# Varying a minibinder against bacterial acylphosphatase

The target was a bacterial acylphosphatase.

Target sequence: MDEDRVTVGVTVAGRVQGVGFRAWTKAEAETLGLSGRVWNDADGTVGAILAGAPRAVQEMVDRLRKGPPSARVDTVDTQPMQDDPEPGFDVTN

Starting binder sequence: SRRERRAKRKVREILEEEMNPRFEEVFDSVFDDAVIIYKRFIKENGSSEENLEKLFEEIKKFLKENISEFVKVDEKVARKIYEFAEILLKEL

Predicted structure:
Amino acid sequence: MDEDRVTVGVTVAGRVQGVGFRAWTKAEAETLGLSGRVWNDADGTVGAILAGAPRAVQEMVDRLRKGPPSARVDTVDTQPMQDDPEPGFDVTN
Amino acid sequence: SRRERRAKRKVREILEEEMNPRFEEVFDSVFDDAVIIYKRFIKENGSSEENLEKLFEEIKKFLKENISEFVKVDEKVARKIYEFAEILLKEL
């Protein structure tokens, strides 16, 4: 059971700040039962850490490629991570 | 900034009754995104009376869309969204 969790770091680039991206990400991640966090970076990107079942993490990454209605997502880059975030999904910054 | 902190405090006060746990967790991000909209718009377009009216409508639309995920938007809340947008234009 514990072997069925993955953690992925994500960087989202495009017109992704000032469009409700972080609030939307939290709501979607909660729907999928994911742990982690989302934040704005100074370079204009949105960063996230997604932890949970591999299928749920993959679904979240797929949703991030679209984003909320006002966003224009140009790229979504992912990196496997070893972190095991506490339960819950937070907006930070 | 001090103006942003003052505006945020005023907005929290008008939305106190709507501040359920889920909305509380995202409120700062929604407020900060509205500030980004304000600053980007002014930088790109300037602050003429006509442009400020367009900015006001853009902020209201953003707020309605992003608050409705967490709070039911009835006539009372719609009025508070209007006040939220007004506070941003007045304080920033």

All structures, and all verdicts on whether a mutation helped, hurt or left binding unchanged, were computed rather than measured.

## The middle of binder helix 2

Trial 1 changed serine 29 to glutamate in the starting binder, the first incumbent. The serine lay against target Arg22 and formed a hydrogen bond with it through the backbone. The variant ranked far worse and was dropped. It could not be placed reliably on the target. Although glutamate beside arginine suggests a salt bridge, the site may have had too little room for the longer side chain.

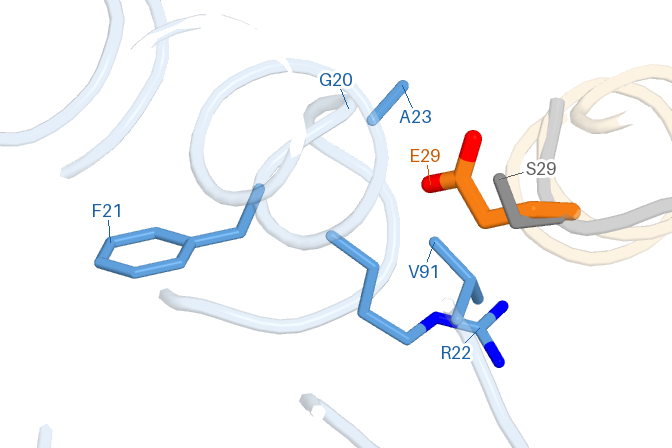
Binder serine 29 to glutamate near target Phe21, Arg22, Ala23 and Val91, with the old side chain in gray, the new one in orange and target residues in blue. Only one of the repeated predictions is pictured each time, with dashes for its possible hydrogen bonds; the text follows the consensus of the predictions, so the two can differ.

Trial 2 mutated binder isoleucine 36, which rested on target Gly18, to valine. The modelled interface deteriorated, so the starting design remained the incumbent. Val36 still met Gly18. Being a carbon shorter, it may have fitted less snugly, but the contacts showed no clear cause.

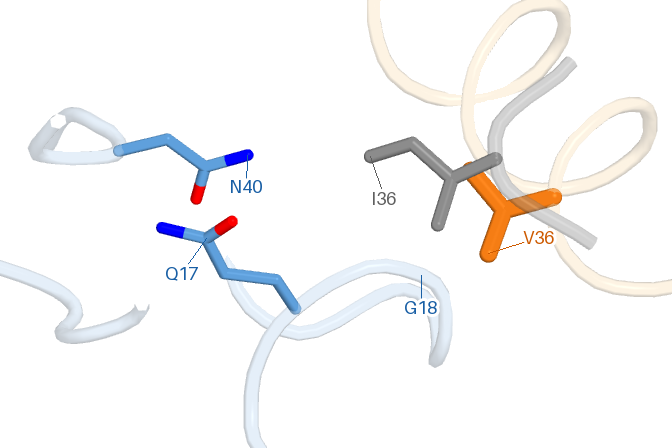
Binder isoleucine 36 to valine, beside target Gln17, Gly18 and Asn40.

In trial 3, binder valine 30, which only grazed target Ala23, became isoleucine. This design ranked better and became the incumbent. Ile30 sat properly against Ala23, and on helix 3 binder Glu69 gained contact with target Ala27. The extra carbon probably closed a small gap over the alanine's methyl group, burying more nonpolar surface.

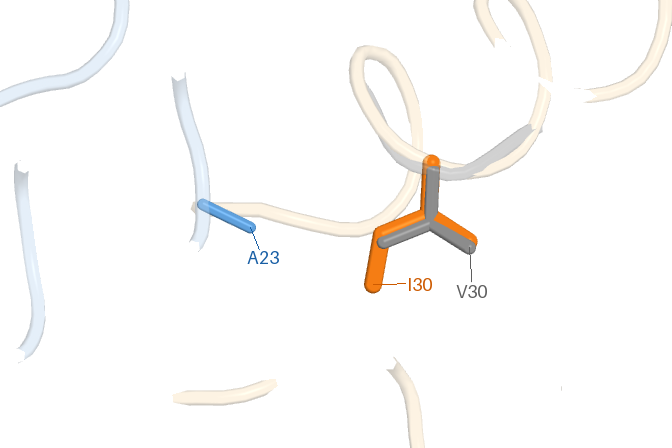
Binder valine 30 to isoleucine, with target Ala23.

Trial 4 tried serine 29 to glutamate again, now in the binder carrying Ile30. The serine had kept its packing and backbone hydrogen bond with target Arg22. The mutation was predicted to diminish binding sharply and was discarded. Once more no dependable binding mode emerged, suggesting that the change next door had done nothing to accommodate glutamate.

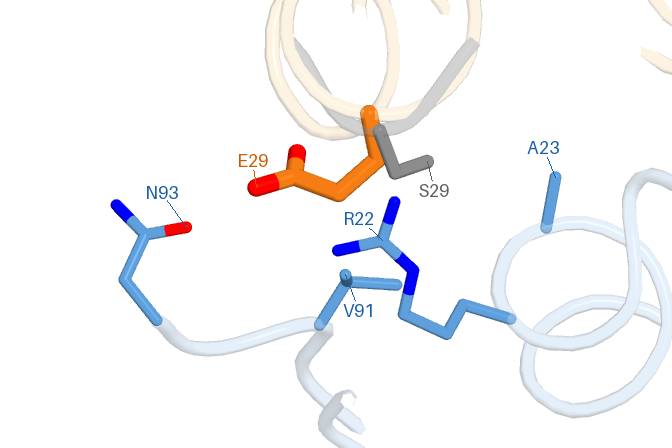
Binder serine 29 to glutamate, shown with target Arg22, Ala23, Val91 and Asn93.

## The target helix and the loop leading into it

Trial 5 changed phenylalanine 70 to tyrosine on binder helix 3, where the ring leaned on target Ala23. The ranking was essentially unchanged, and the incumbent kept Phe70. Tyr70 only brushed target Ala23 and Ala27. Binder Ile37 settled against target Gly18, while binder Ile30 and Glu69 lost their packing and binder Arg22 lost its salt bridge to target Glu30. The hydroxyl apparently rearranged the contacts with little net effect.

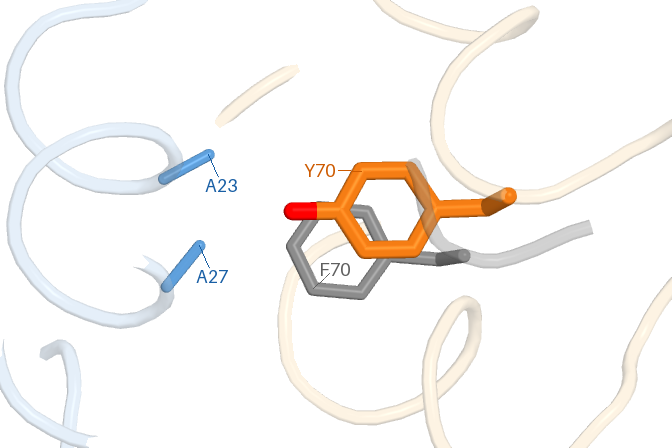
Binder phenylalanine 70 to tyrosine, near target Ala23 and Ala27.

Trial 6 took binder aspartate 33 to arginine. The aspartate lay against target Gly18, hydrogen-bonded to the backbone of Gly18 and Gly20, and formed a salt bridge with target Arg22. The variant was expected to be a much weaker binder and was rejected. Its position on the target was uncertain. Arginine presumably could not accept hydrogen bonds from the loop's backbone amides, and it would have brought positive charge up to the target's arginine.

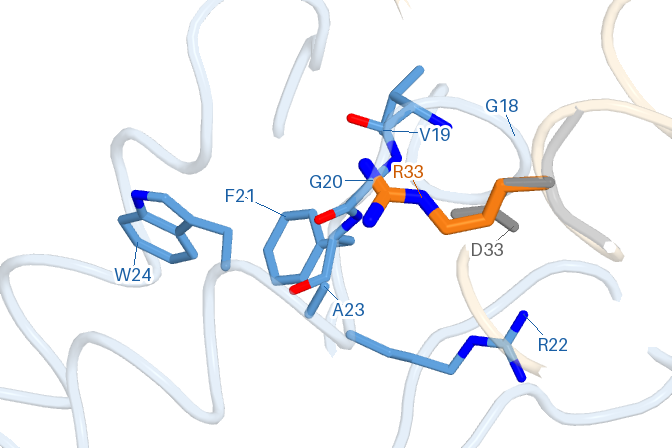
Binder aspartate 33 to arginine, overlaid on the incumbent's pose, with target residues Gly18 through Trp24.

Trial 7 mutated the same binder residue, aspartate 33, to tyrosine, replacing the carboxylate that engaged the target's loop glycines and Arg22. It ranked far below the incumbent, and Asp33 stayed. No convincing complex was predicted. Tyrosine can form hydrogen bonds, but its neutral hydroxyl sits beyond a large ring that probably did not fit against the loop.

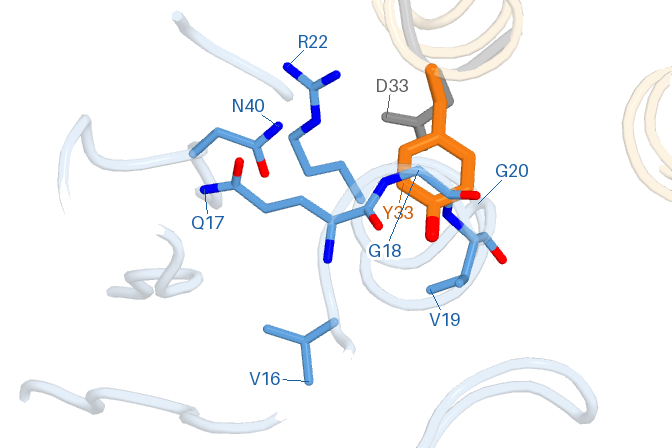
Binder aspartate 33 to tyrosine, laid onto the incumbent's pose among target Val16 through Gly20, Arg22 and Asn40.

In trial 8, the mutation was binder glutamate 25 to tyrosine. The glutamate ran along target Lys26 and made a salt bridge with it, but also sat near the like charges of target Glu30 and Asp90. The modelled interface deteriorated greatly, and the incumbent stood. Tyr25 touched Lys26 and Asp90 and hydrogen-bonded to the latter, while binder Arg40 gained a hydrogen bond to the backbone of target Gly18. The lost pairing with Lys26 seemed to matter more than these gains and any relief from repulsion.

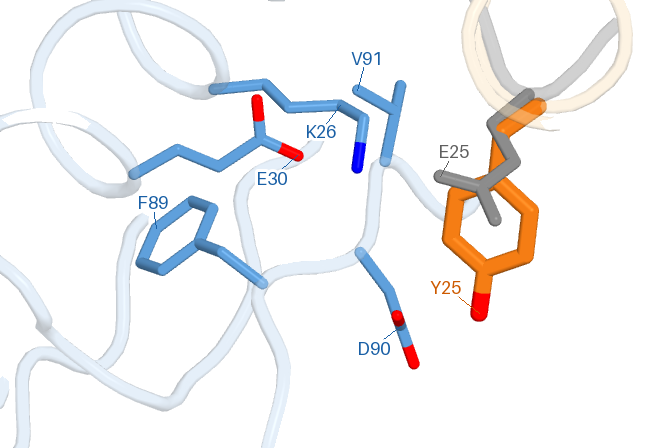
Binder glutamate 25 to tyrosine, with target Lys26, Glu30, Phe89, Asp90 and Val91.

Trial 9 changed binder valine 26, nestled against target Ala23 and Lys26, to phenylalanine. A large loss of binding was predicted, so valine was retained. Phe26 reached the same target residues, but packing was lost between binder Ser29 and target Arg22, binder Ile30 and target Ala23, and binder Phe62 and target Gly20. Binder Arg22 also came near the positive charge of target Lys26. The ring most likely acted as a wedge between the proteins.

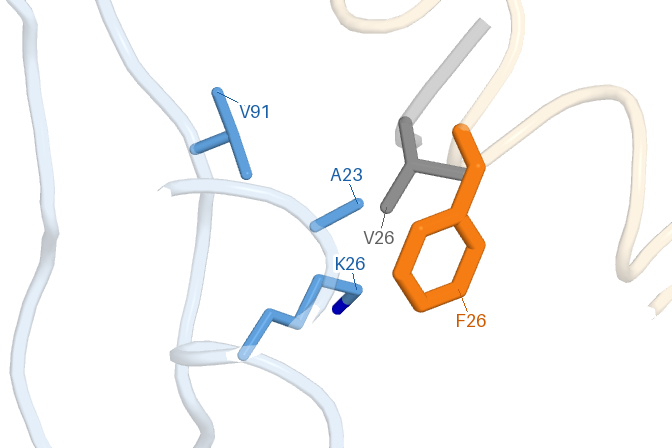
Binder valine 26 to phenylalanine, beside target Ala23, Lys26 and Val91.

## Around the target's Gly18

Trial 10 mutated binder aspartate 33 to threonine, putting a small polar residue where the carboxylate had bonded to target Gly18, Gly20 and Arg22. The design ranked far worse and was set aside. It had no trustworthy docked arrangement. Modest size and polarity were apparently not enough, perhaps because a hydroxyl offers neither the charge nor the paired oxygens of aspartate.

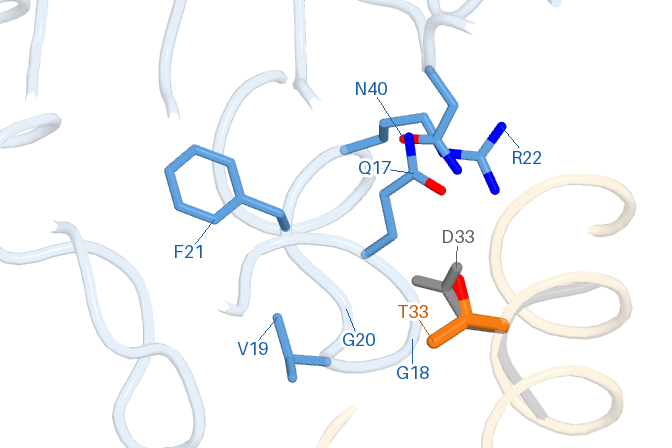
Binder aspartate 33 to threonine, superimposed on the incumbent's pose, with target Gln17 through Arg22 and Asn40.

Trial 11 repeated binder isoleucine 36 to valine. In the incumbent carrying Ile30, this residue touched target Gln17 as well as Gly18. The modelled interface deteriorated severely, and Ile36 was kept. Val36 reached only Gly18, and binder Ser29 lost its backbone hydrogen bond to target Arg22. The shorter side chain may have altered how helix 2 was seated in this design.

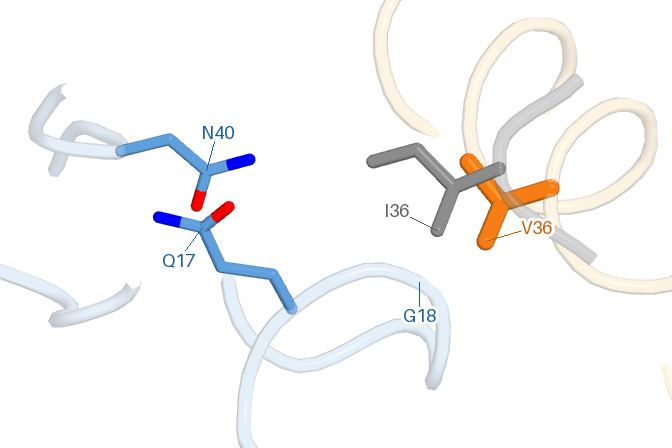
Binder isoleucine 36 to valine in the Ile30 design, near target Gln17, Gly18 and Asn40.

Trial 12 changed binder isoleucine 37, in marginal contact with target Gly18, to leucine. The mutation was predicted to boost binding, and Leu37 joined Ile30 in the new incumbent. Leucine touched Gly18 just as lightly, so the contacts did not explain the gain. One possibility is that leucine, which favors helices more than isoleucine does, steadied this stretch of the binder.

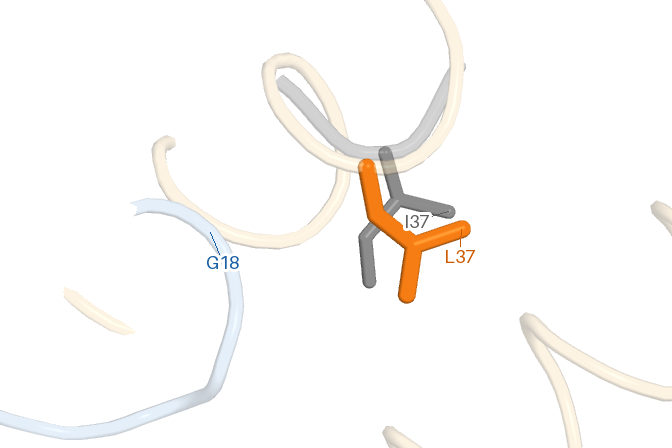
Binder isoleucine 37 to leucine, with target Gly18.

In trial 13, binder aspartate 33 went to isoleucine. The aspartate still held the backbone of target Gly18 and Gly20 and paired with target Arg22. The result was expected to be a far weaker binder and was not carried forward. The prediction did not settle on a placement. A hydrocarbon side chain would have left the loop's amides without partners, consistent with the carboxylate being what every replacement here lacked.

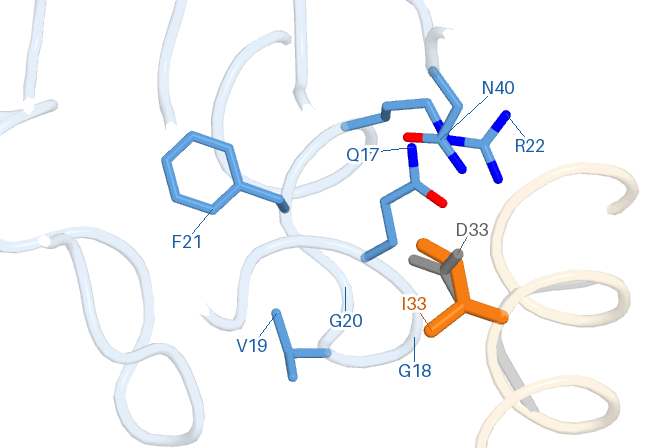
Binder aspartate 33 to isoleucine, overlaid on the incumbent's pose beside target Gln17 through Arg22 and Asn40.

## Binder helices 1 and 3

Trial 14 mutated lysine 8 to leucine on binder helix 1, where the lysine had no consistent contact with the target. The variant ranked about level with the incumbent and was not adopted. Leu8 did not engage the target either, which probably explains why removing the charge mattered so little.

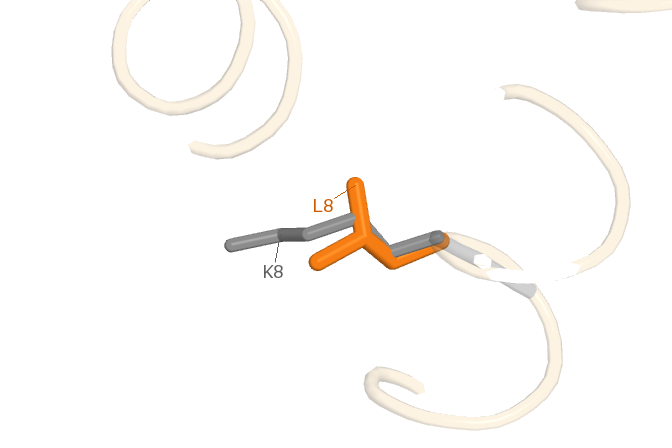
Binder lysine 8 to leucine, with no target residue near enough to draw.

Trial 15 changed lysine 64 to histidine on binder helix 3. This lysine also lacked a regular partner on the target. Predicted binding held steady, and the incumbent was unchanged. His64 found no partner of its own, so the position seemed to lie outside the binding surface.

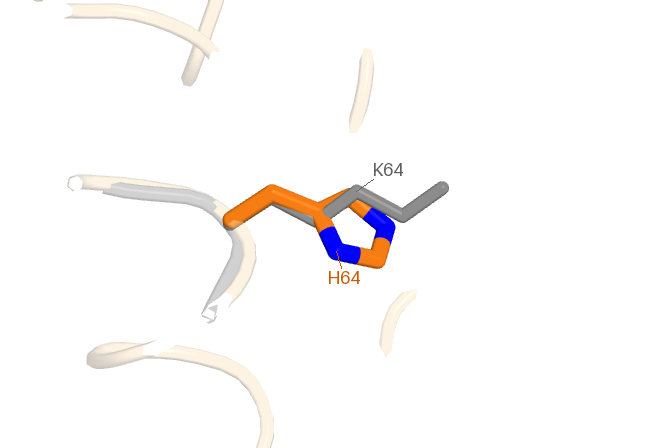
Binder lysine 64 to histidine, too far from the target for any of its residues to appear.

## Along the target helix and loop

Trial 16 took binder serine 29 to tryptophan, at the point where the serine touched target Arg22 and made its backbone hydrogen bond. The design ranked far worse, leaving Ser29 in place. Trp29 spread across target Arg22, Val91 and Asn93, but the hydrogen bond was gone. Together with the glutamate trials, this suggested that a small residue allowed a close approach that broader contact could not replace.

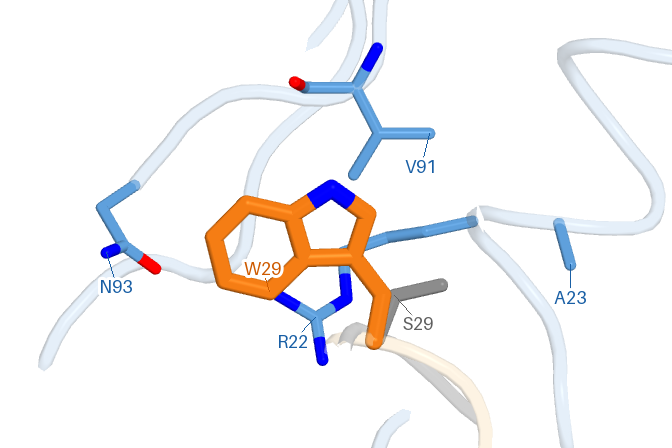
Binder serine 29 to tryptophan, with target Arg22, Ala23, Val91 and Asn93.

Trial 17 mutated binder glutamate 69 to leucine. Although the glutamate had touched target Ala27 in an earlier design, it made no persistent contact in the incumbent. The modelled interface improved, and Leu69 was carried forward with Ile30 and Leu37. The leucine packed against target Trp24 and Ala27. Elsewhere, binder Arg40 gained a hydrogen bond to the backbone of target Gly18, and binder Glu25 came near the like charge of target Asp90. The indole ring and methyl group offered a largely nonpolar patch, which probably suited leucine better than a carboxylate that prefers water.

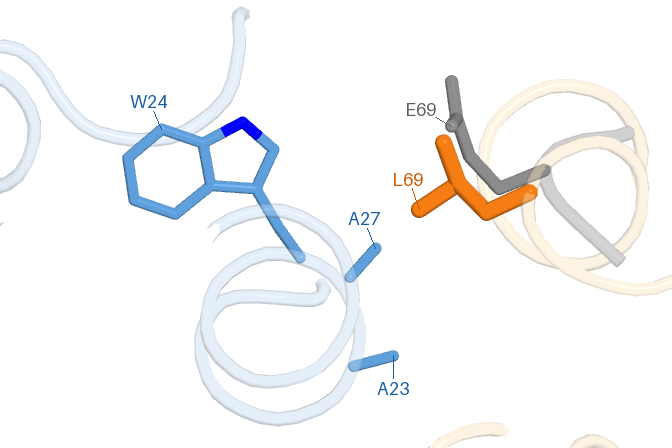
Binder glutamate 69 to leucine, near target Ala23, Trp24 and Ala27.

In trial 18, binder isoleucine 36, lying against target Gln17 and Gly18, became threonine. The variant ranked about the same, and the incumbent kept Ile36. Thr36 touched only Gly18, just as the similarly sized valine had, so neither smaller size nor the loss of Gln17 could alone explain valine's results. The hydroxyl may have suited the polar loop, or the binder carrying Leu37 and Leu69 may have been more tolerant; the trials did not separate these possibilities.

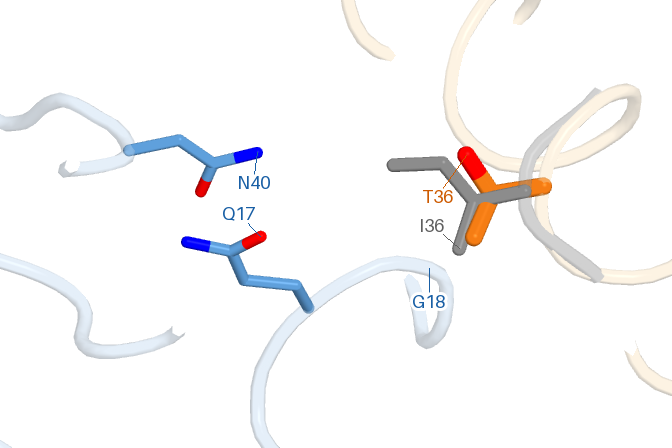
Binder isoleucine 36 to threonine, beside target Gln17, Gly18 and Asn40.

Trial 19 changed binder arginine 22, the salt-bridge partner of target Glu30, to tyrosine. The mutation was predicted to diminish binding and was not kept. Tyr22 merely skimmed target Lys26 and Glu30. It probably gave up a charge attraction without supplying useful packing in return, although the same bridge had disappeared at no net cost in trial 5.

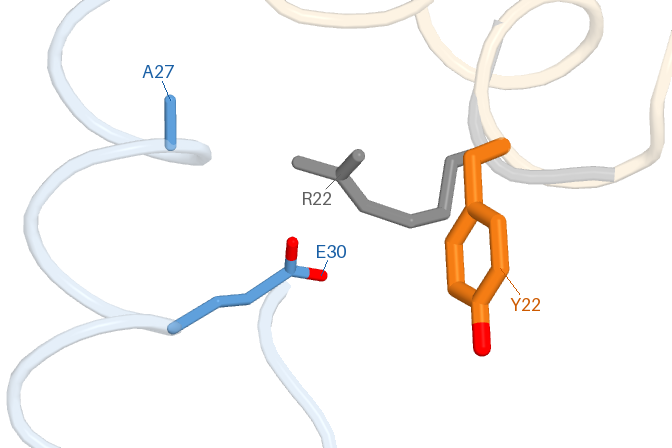
Binder arginine 22 to tyrosine, with target Ala27 and Glu30.

## The interface as a whole

The best design was the incumbent from trial 17, which combined valine 30 to isoleucine, isoleucine 37 to leucine and glutamate 69 to leucine. It ranked far better than the start, and its interface was predicted with confidence.

Final binder sequence: SRRERRAKRKVREILEEEMNPRFEEVFDSIFDDAVILYKRFIKENGSSEENLEKLFEEIKKFLKENISLFVKVDEKVARKIYEFAEILLKEL

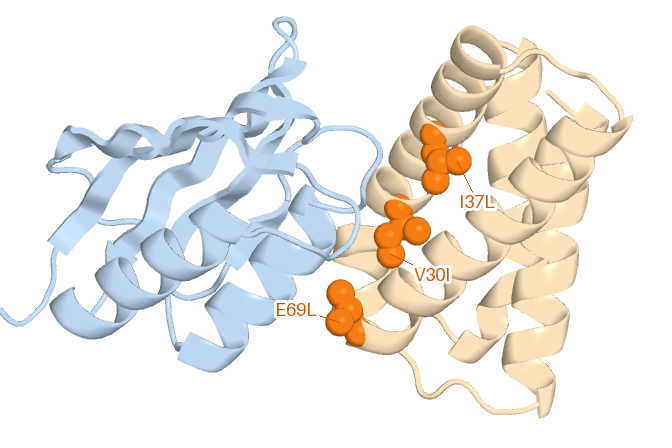
The final complex, with the target in pale blue, the binder in pale orange and the changed binder side chains Ile30, Leu37 and Leu69 as orange spheres.

The predictions favored a binder anchored by aspartate at position 33, where a short, negative side chain could engage both the backbone of target Gly18 and Gly20 and the charge of target Arg22. Beside that anchor they favored compact binder residues, Ser29 and Val26, close against the target helix. Complementary charges were preferred farther along, with binder Glu25 facing target Lys26 and, less critically, binder Arg22 facing target Glu30.

Around this core, the predictions rewarded aliphatic side chains on the binder: Ile30 over target Ala23, Leu69 on target Trp24 and Ala27, and, for less clear reasons, Leu37. Binder position 36 accepted isoleucine or threonine, and position 70 phenylalanine or tyrosine. In the final model, binder Phe62 also covered target Val19 and Gly20, binder Arg40 bonded to the loop backbone, and binder Glu44 paired with target Arg15, but no trial tested these residues.

The predictions argued against removing the binder's carboxylate at 33, putting long or bulky side chains at 26 or 29, using valine at 36, or trading the charges at 22 and 25 for tyrosine. Added nonpolar bulk was favored where it seemed to fill unused space while leaving the close polar contacts intact.